# A nanobody against the chain ends of a PTS subunit IIB

The site studied here posed a problem of mixed chemistry. On the target, subunit IIB of a clostridial PTS sugar transporter, the two ends of the chain lay near helical phenylalanines, among lysines and aspartates. A binder had to cover nonpolar surface while accommodating both kinds of charge. All structures and outcomes below were computed, and none was tested by experiment.

Target sequence: MKIITVCGMGLGTSLMMKMNIESVLKKLGKSAQIDNVDLGSIKGVDADLIIASKEMETRLNSLKCPKIFINNLIDQSELEQKLRDFFKN

Starting nanobody: EVQLVESGGGLVQAGGSLGLSCSASGLTFEDYRFGWYRQAPGKQREFVARIWIVGQTDYADTVKGRFTISRDNAKNTVYLQMNSLKPEDTAVYYCSSYKYGVGTYWGQGTLVTVSS

Structure prediction before any mutation:
Amino acid sequence: MKIITVCGMGLGTSLMMKMNIESVLKKLGKSAQIDNVDLGSIKGVDADLIIASKEMETRLNSLKCPKIFINNLIDQSELEQKLRDFFKN
Amino acid sequence: EVQLVESGGGLVQAGGSLGLSCSASGLTFEDYRFGWYRQAPGKQREFVARIWIVGQTDYADTVKGRFTISRDNAKNTVYLQMNSLKPEDTAVYYCSSYKYGVGTYWGQGTLVTVSS
């Protein structure tokens, strides 16, 4: 399955978000392909899930792909809970 | 109203094959991942197969190499091809749909009986 992270202007945290997602997936016993995509390219991408910071919500709401928004990118507890819910069934 | 309707269940001899279908209505089919689960008498429902939005598949170890899940977005239909059937595959098979933020929908189930 494929996860997309979205890089915002002035945010050099795409690698950190990818590493956090990988860490949580390992804890959950799950695997995924994780790619970072900028806002200019996001409309043409097929994915099972988009993960982005909460600030991006208004820019991404029109996309049909399922989306998870994270309020605090440093807090793995939020990411873990939302990914656990996503992988339920 | 979301509806998932399974069909194709029946009686088959061990070693035989059977194809199941799941027709989905009341949802935007391409936005959902789908799965098959089964429940044998007196047992808890167990995972069989899953197909992701991008088309990748997952299988329970007990069915790998024998079962194939597929989807046809144009027909709003999910399929489960079951080959090399065993008596242990006897169960009610349920189609499921999942979308984050919406939740899970279940079909009514279709009975598969594999005789030895």

Residues were numbered sequentially along each chain, without an antibody numbering scheme. Each design added one substitution to the baseline, the best nanobody so far, and was compared with it.

## Around the target's C-terminal helix

The first design, Y100→F, removed the hydroxyl from a CDR3 tyrosine that rested against target I68 and F86. The nanobody became far less likely to bind, by the model, and no reliable pose emerged. The hydroxyl may have mattered, although the tyrosine's packing contacts did not reveal why.

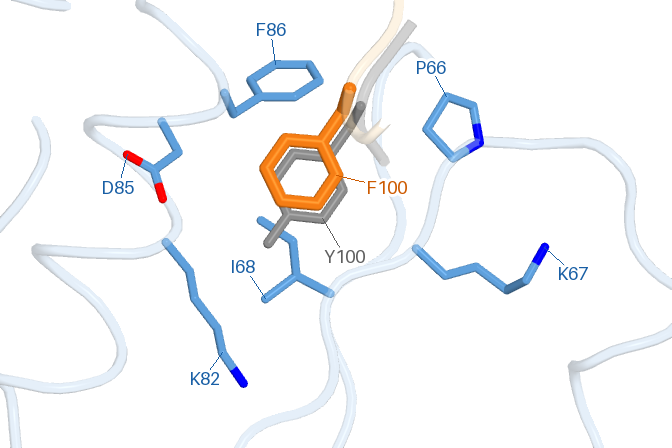
Y100→F near target I68, D85 and F86, with the old side chain in gray, the new one in orange and target residues in blue. Throughout, dashed lines are the polar contacts of just the one model drawn; the discussion ignores those that don't recur across predictions.

R50→T shortened and neutralized a CDR2 arginine that only grazed target N89. The modelled interaction got much weaker, and the nanobody could not be placed with confidence. So faint a contact hardly explained the loss; the arginine may have supported neighbouring binder residues.

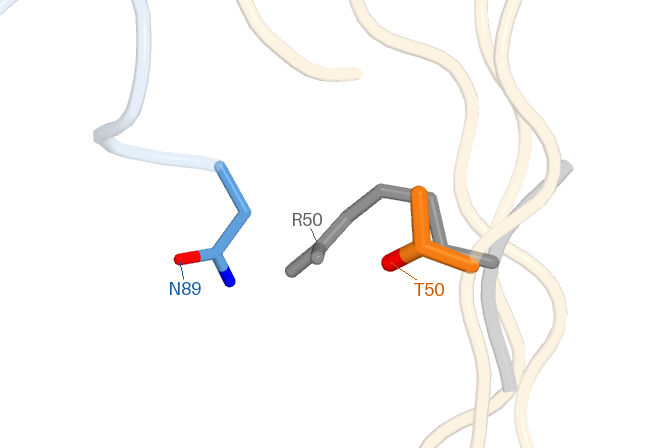
R50→T beside target N89.

In CDR3, Y98 hydrogen-bonded to the backbone of target D85 and lay against target F86. Y98→D was predicted to be harmful, leaving the pose uncertain. Aspartate was probably too short to reach that backbone, and its charge would have been unwelcome near D85.

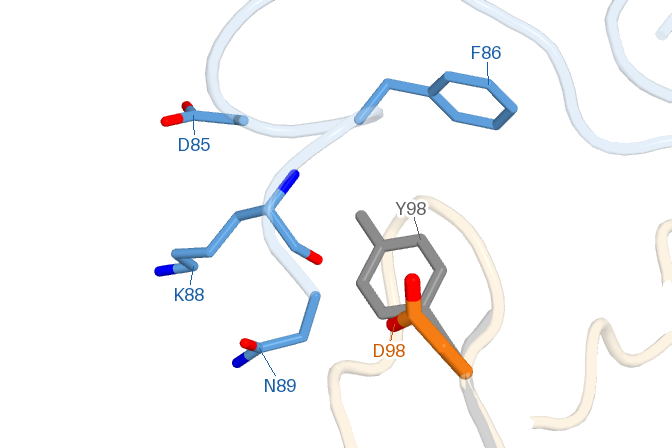
Y98→D overlaid on the baseline pose, with target D85, F86 and K88.

W52→F reduced a CDR2 ring system that spanned target M1, D48, F86 and F87. This design was predicted to bind far more weakly and had no dependable pose. A single ring presumably could not bridge the two ends of the target chain as the indole had.

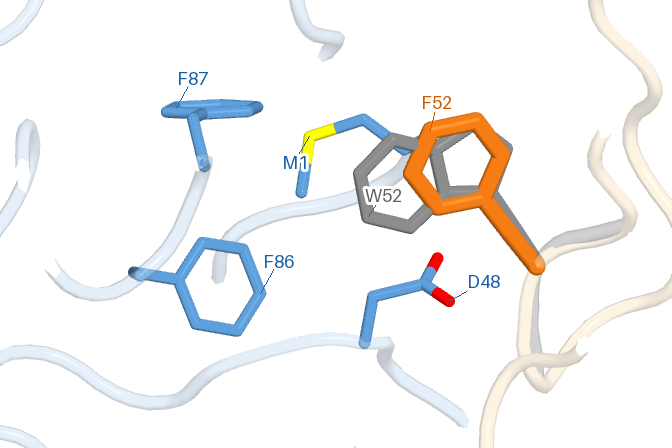
W52→F overlaid on the baseline pose, with target M1, D48, F86 and F87.

Y98→M put a flexible, nonpolar side chain in place of the tyrosine touching target D85 and F86. The modelled interaction got weaker, and the binding geometry was left unresolved. Like aspartate, methionine had no side-chain hydrogen-bond donor to offer the target backbone, a plausible cause of both losses.

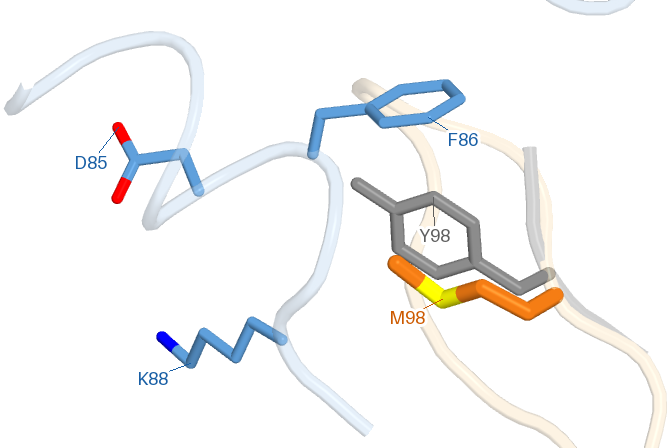
Y98→M near target D85, F86 and K88.

R33 in CDR1 hydrogen-bonded to the backbone of target F86 and N89. R33→K, which preserved the charge, was predicted to be very harmful and yielded no trustworthy pose. Arginine's broad guanidinium group can engage several carbonyls at once, which the single amine of lysine probably could not reproduce here.

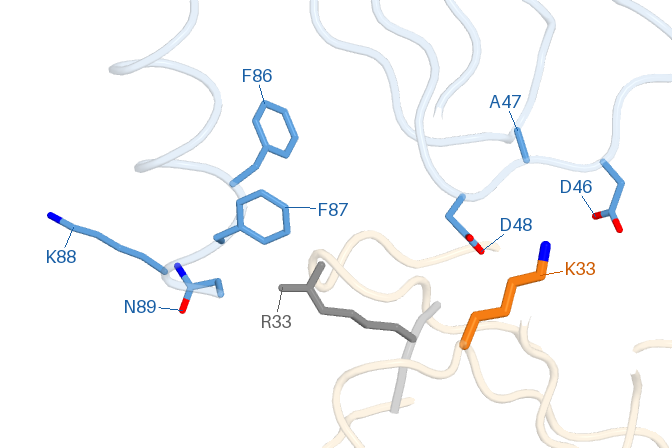
R33→K near target F86, F87, K88 and N89.

## The binder's loops and the target's K64 and D48

G101→P altered a CDR3 glycine that had no persistent contact with the target. The design was predicted to bind much more tightly and became the baseline. Proline made no lasting contact either, so the benefit was probably indirect. By restricting the backbone, it may have held the adjacent Y100 and the rest of the loop in a shape suited to the site.

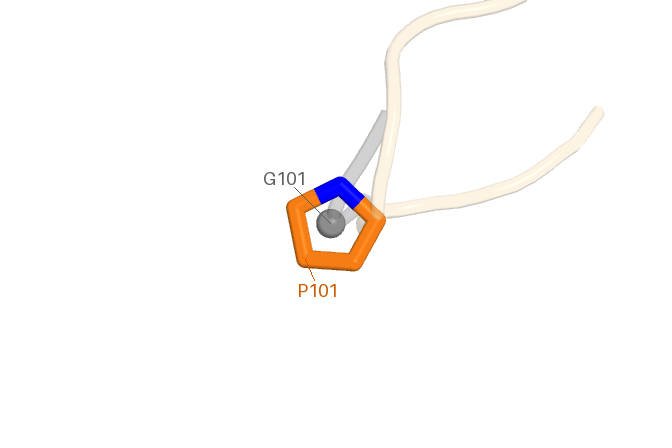
G101→P, with no target residue close enough to be drawn.

D31→Q lengthened and neutralized a CDR1 aspartate lying against target K64. The modelled interaction was essentially unchanged, and the baseline was kept. Glutamine touched the same lysine, suggesting that this contact could persist without a negative charge.

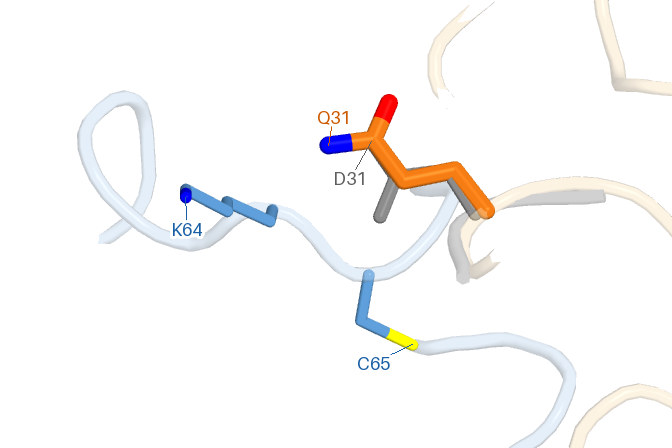
D31→Q beside target K64 and C65.

V54→L enlarged a CDR2 residue that nestled against target K2, D46, A47 and D48 and hydrogen-bonded to D48 through its own backbone. By the model, binding became far less likely, with no well-defined pose. The compact, β-branched valine may have fitted a space that a longer side chain could not occupy without disturbing the loop.

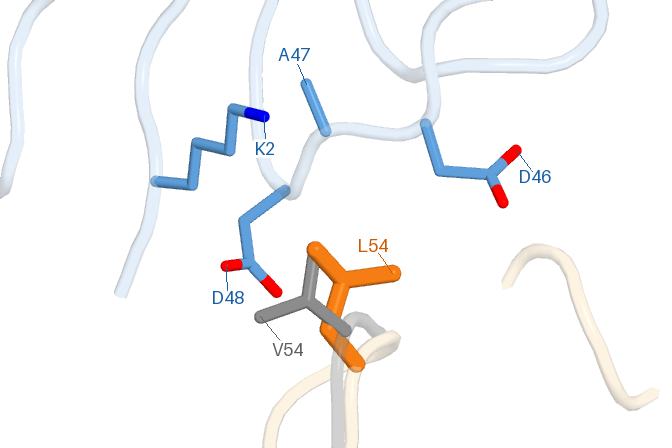
V54→L among target K2, D46, A47 and D48.

## CDR3 against the target surface

Y98→R placed a long cation where tyrosine had met the backbone of target D85 and the side chain of F86. The modelled interaction got stronger, and the substitution joined P101 in the baseline. R98 hydrogen-bonded to the backbone of target D85, F86 and K88 and formed a salt bridge with D85.

The binder's surrounding contacts shifted too. R33 exchanged the backbone of target N89 for that of K88, Y37 came to rest on N89, T104 lost a hydrogen bond to N89, and R50 approached the like-charged target K30. The end of a helix exposes unpaired carbonyls, so arginine's multiple donors probably suited a position where aspartate and methionine had offered none.

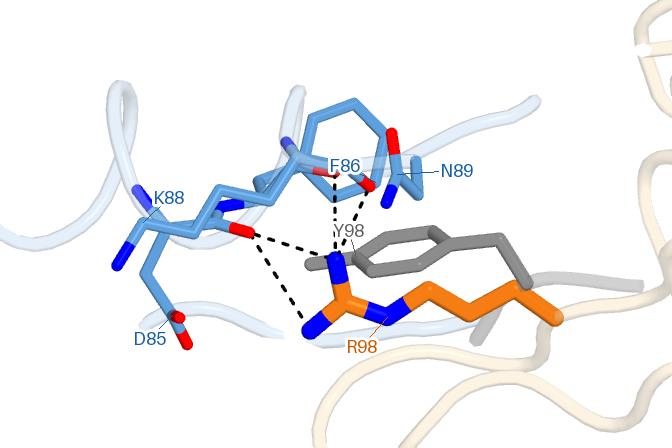
Y98→R near target D85, F86, K88 and N89.

The neighbouring K99 hydrogen-bonded to the backbone of target K64. K99→R was predicted to be harmless but no improvement, and was not retained. Arginine made the same bond, so either basic side chain seemed adequate.

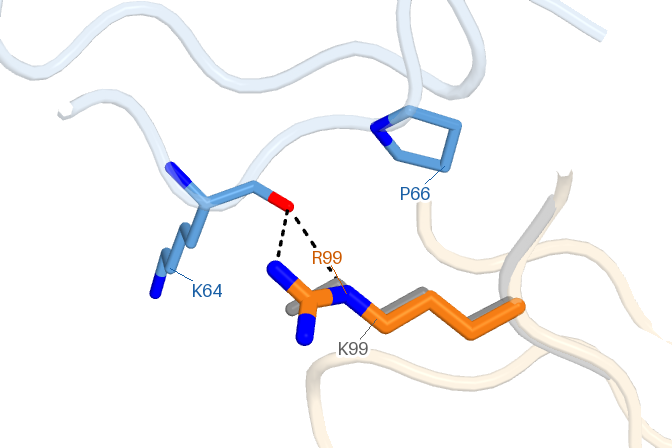
K99→R near target K64 and P66.

Y100→W enlarged the ring that by then lay against target I68, D85 and F86. Much weaker binding was predicted. Tryptophan kept those contacts, reached target K67 and hydrogen-bonded to D85, but the binder's R98 and T104 lost their bonds to the backbone of target F86 and N89, respectively. The bulkier ring may have gained its own contacts by displacing its neighbours.

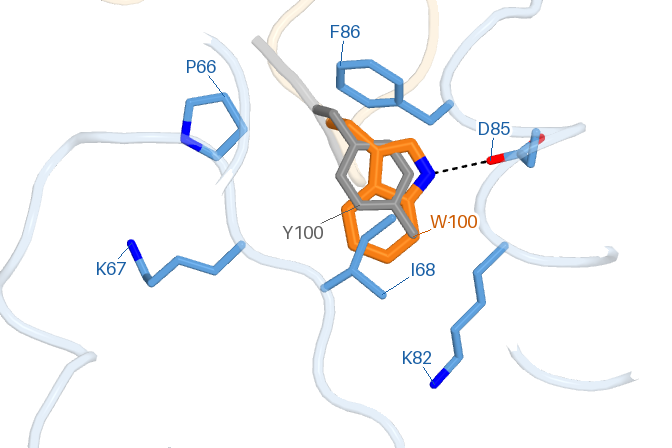
Y100→W near target K67, I68, D85 and F86.

## The surface around target K64 and P66

D31→E added one methylene to the acid resting on target K64. This design was more likely to bind, by the model, and became the baseline, now carrying E31, R98 and P101. Glutamate still lay against K64. Elsewhere, the binder's R50 gained a hydrogen bond to the backbone of target N89, and T104 moved its bond from that backbone to the N89 side chain. Since glutamine had made no difference on an earlier baseline, length and charge together may have helped, although no salt bridge appeared.

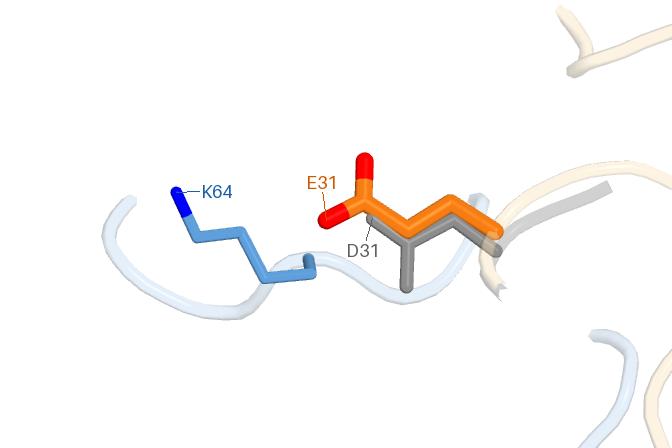
D31→E beside target K64.

Y100→E introduced an acid in place of the ring covering target I68, D85 and F86. The substitution was predicted to be harmful. Glutamate touched target P66 and F86 but left I68 and D85. The binder's R33 and R98 settled against target F86, and K99 against P66, while R33 lost its bond to target K88, Y37 left N89 and V54 left K2. The interface seemed to have rearranged without tyrosine, though the contacts did not explain why this cost less than either aromatic replacement.

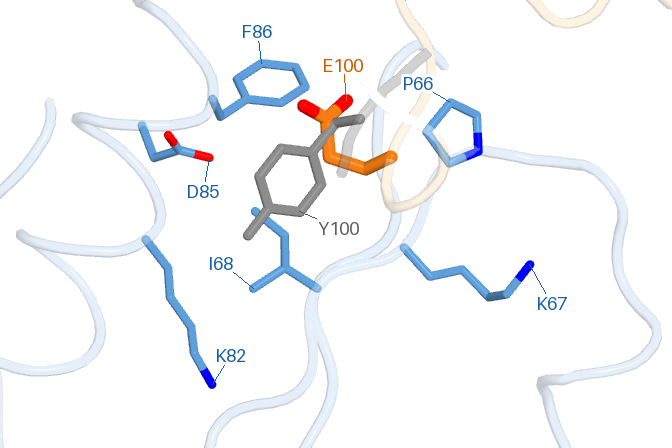
Y100→E near target P66, I68, D85 and F86.

## The target's chain ends and adjoining surface

R33→K was tried on this baseline as well, where the arginine bonded to the backbone of target F86 and K88. The modelled interaction again got much weaker. Lysine only brushed those residues, and the binder's R50, T104 and W106 all lost contacts with target N89. Arginine therefore appeared to secure the target's tail for several other side chains.

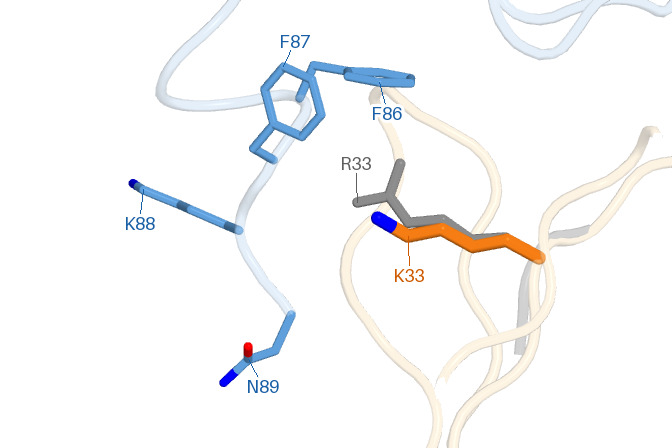
R33→K near target F86, K88 and N89.

V54→Q set a longer, polar side chain where valine touched target K2, A47 and D48. The nanobody was predicted to bind more weakly. Glutamine preserved the backbone hydrogen bond to target D48 and the packing on A47 and D48, but traded K2 for D46, while the binder's I53 stopped packing against D48. As with leucine, extra length probably spoiled a close fit.

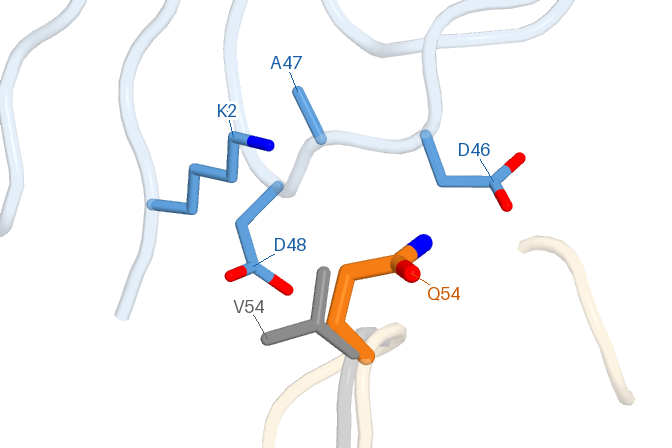
V54→Q among target K2, D46, A47 and D48.

R33→H substituted a short imidazole for the guanidinium bonded to the backbone of target F86 and K88. The model made this design far less likely to bind. Histidine held no consistent target contact, and the binder's R50 and T104 lost their hydrogen bonds to target N89, although Y37 gained one. Together with lysine, this suggested a need for both arginine's reach and its array of donors.

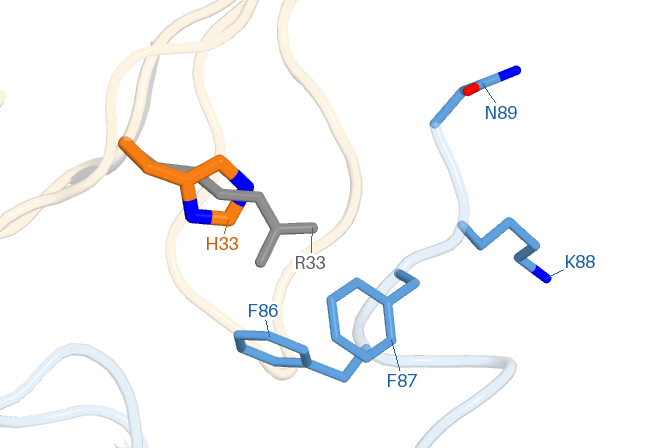
R33→H near target F86, K88 and N89.

Y100→G removed the side chain that covered target I68, D85 and F86. The prediction was for much weaker binding. Glycine scarcely reached target P66 and F86, and the binder's K99 lost its bond to the backbone of target K64, although R98 gained packing against K88. Lost coverage and a looser loop were likely causes.

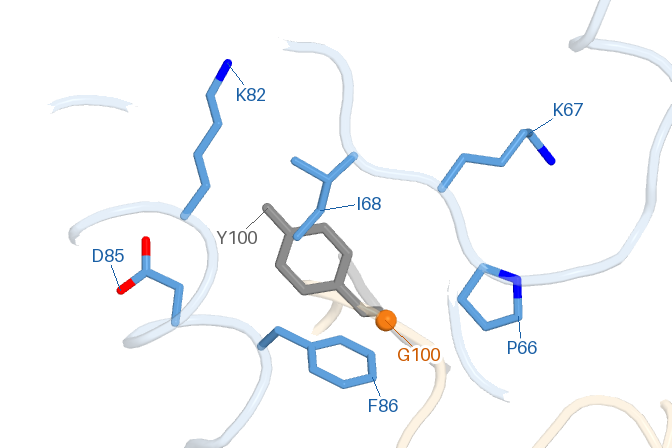
Y100→G near target P66, I68 and F86.

## What the target wants from a binder

The best design combined D31→E/Y98→R/G101→P. It was predicted to bind much more tightly than the starting nanobody, with a confidently modelled interface.

Final nanobody: EVQLVESGGGLVQAGGSLGLSCSASGLTFEEYRFGWYRQAPGKQREFVARIWIVGQTDYADTVKGRFTISRDNAKNTVYLQMNSLKPEDTAVYYCSSRKYPVGTYWGQGTLVTVSS

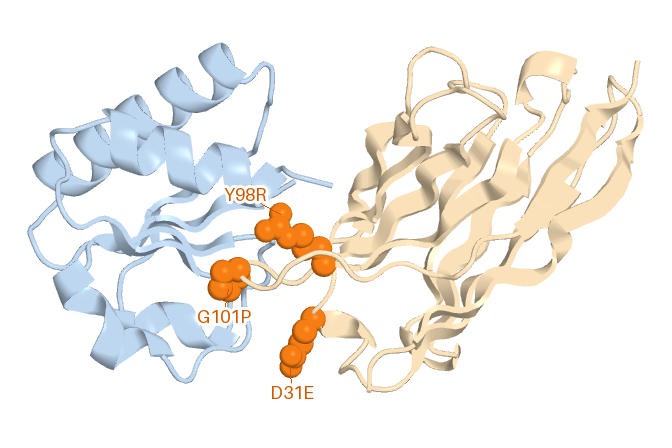
The whole final complex, with the target in pale blue, the binder in pale orange and the substituted side chains as orange spheres.

The predictions favored arginines at binder positions 33 and 98, donating hydrogen bonds to the backbone of target D85, F86 and K88. Those backbone bonds were present in the final model, whereas the R98 salt bridge was not. They also favored tryptophan at binder position 52 across target M1, D48, F86 and F87, compact valine at 54 beside target K2, A47 and D48, and tyrosine at 100 over target I68, D85 and F86. Proline at 101 was preferred to glycine, probably for loop shape, and arginine at 50 to threonine. Beside target K64, glutamate was favored at binder position 31, and either lysine or arginine served at 99.

The predictions argued against lysine or histidine at binder position 33, a smaller ring at 52, longer side chains at 54, side chains without donors at 98, and every replacement tried at 100. Even seemingly conservative exchanges were often costly in the model, and extra contacts at one residue did not ensure a better interface.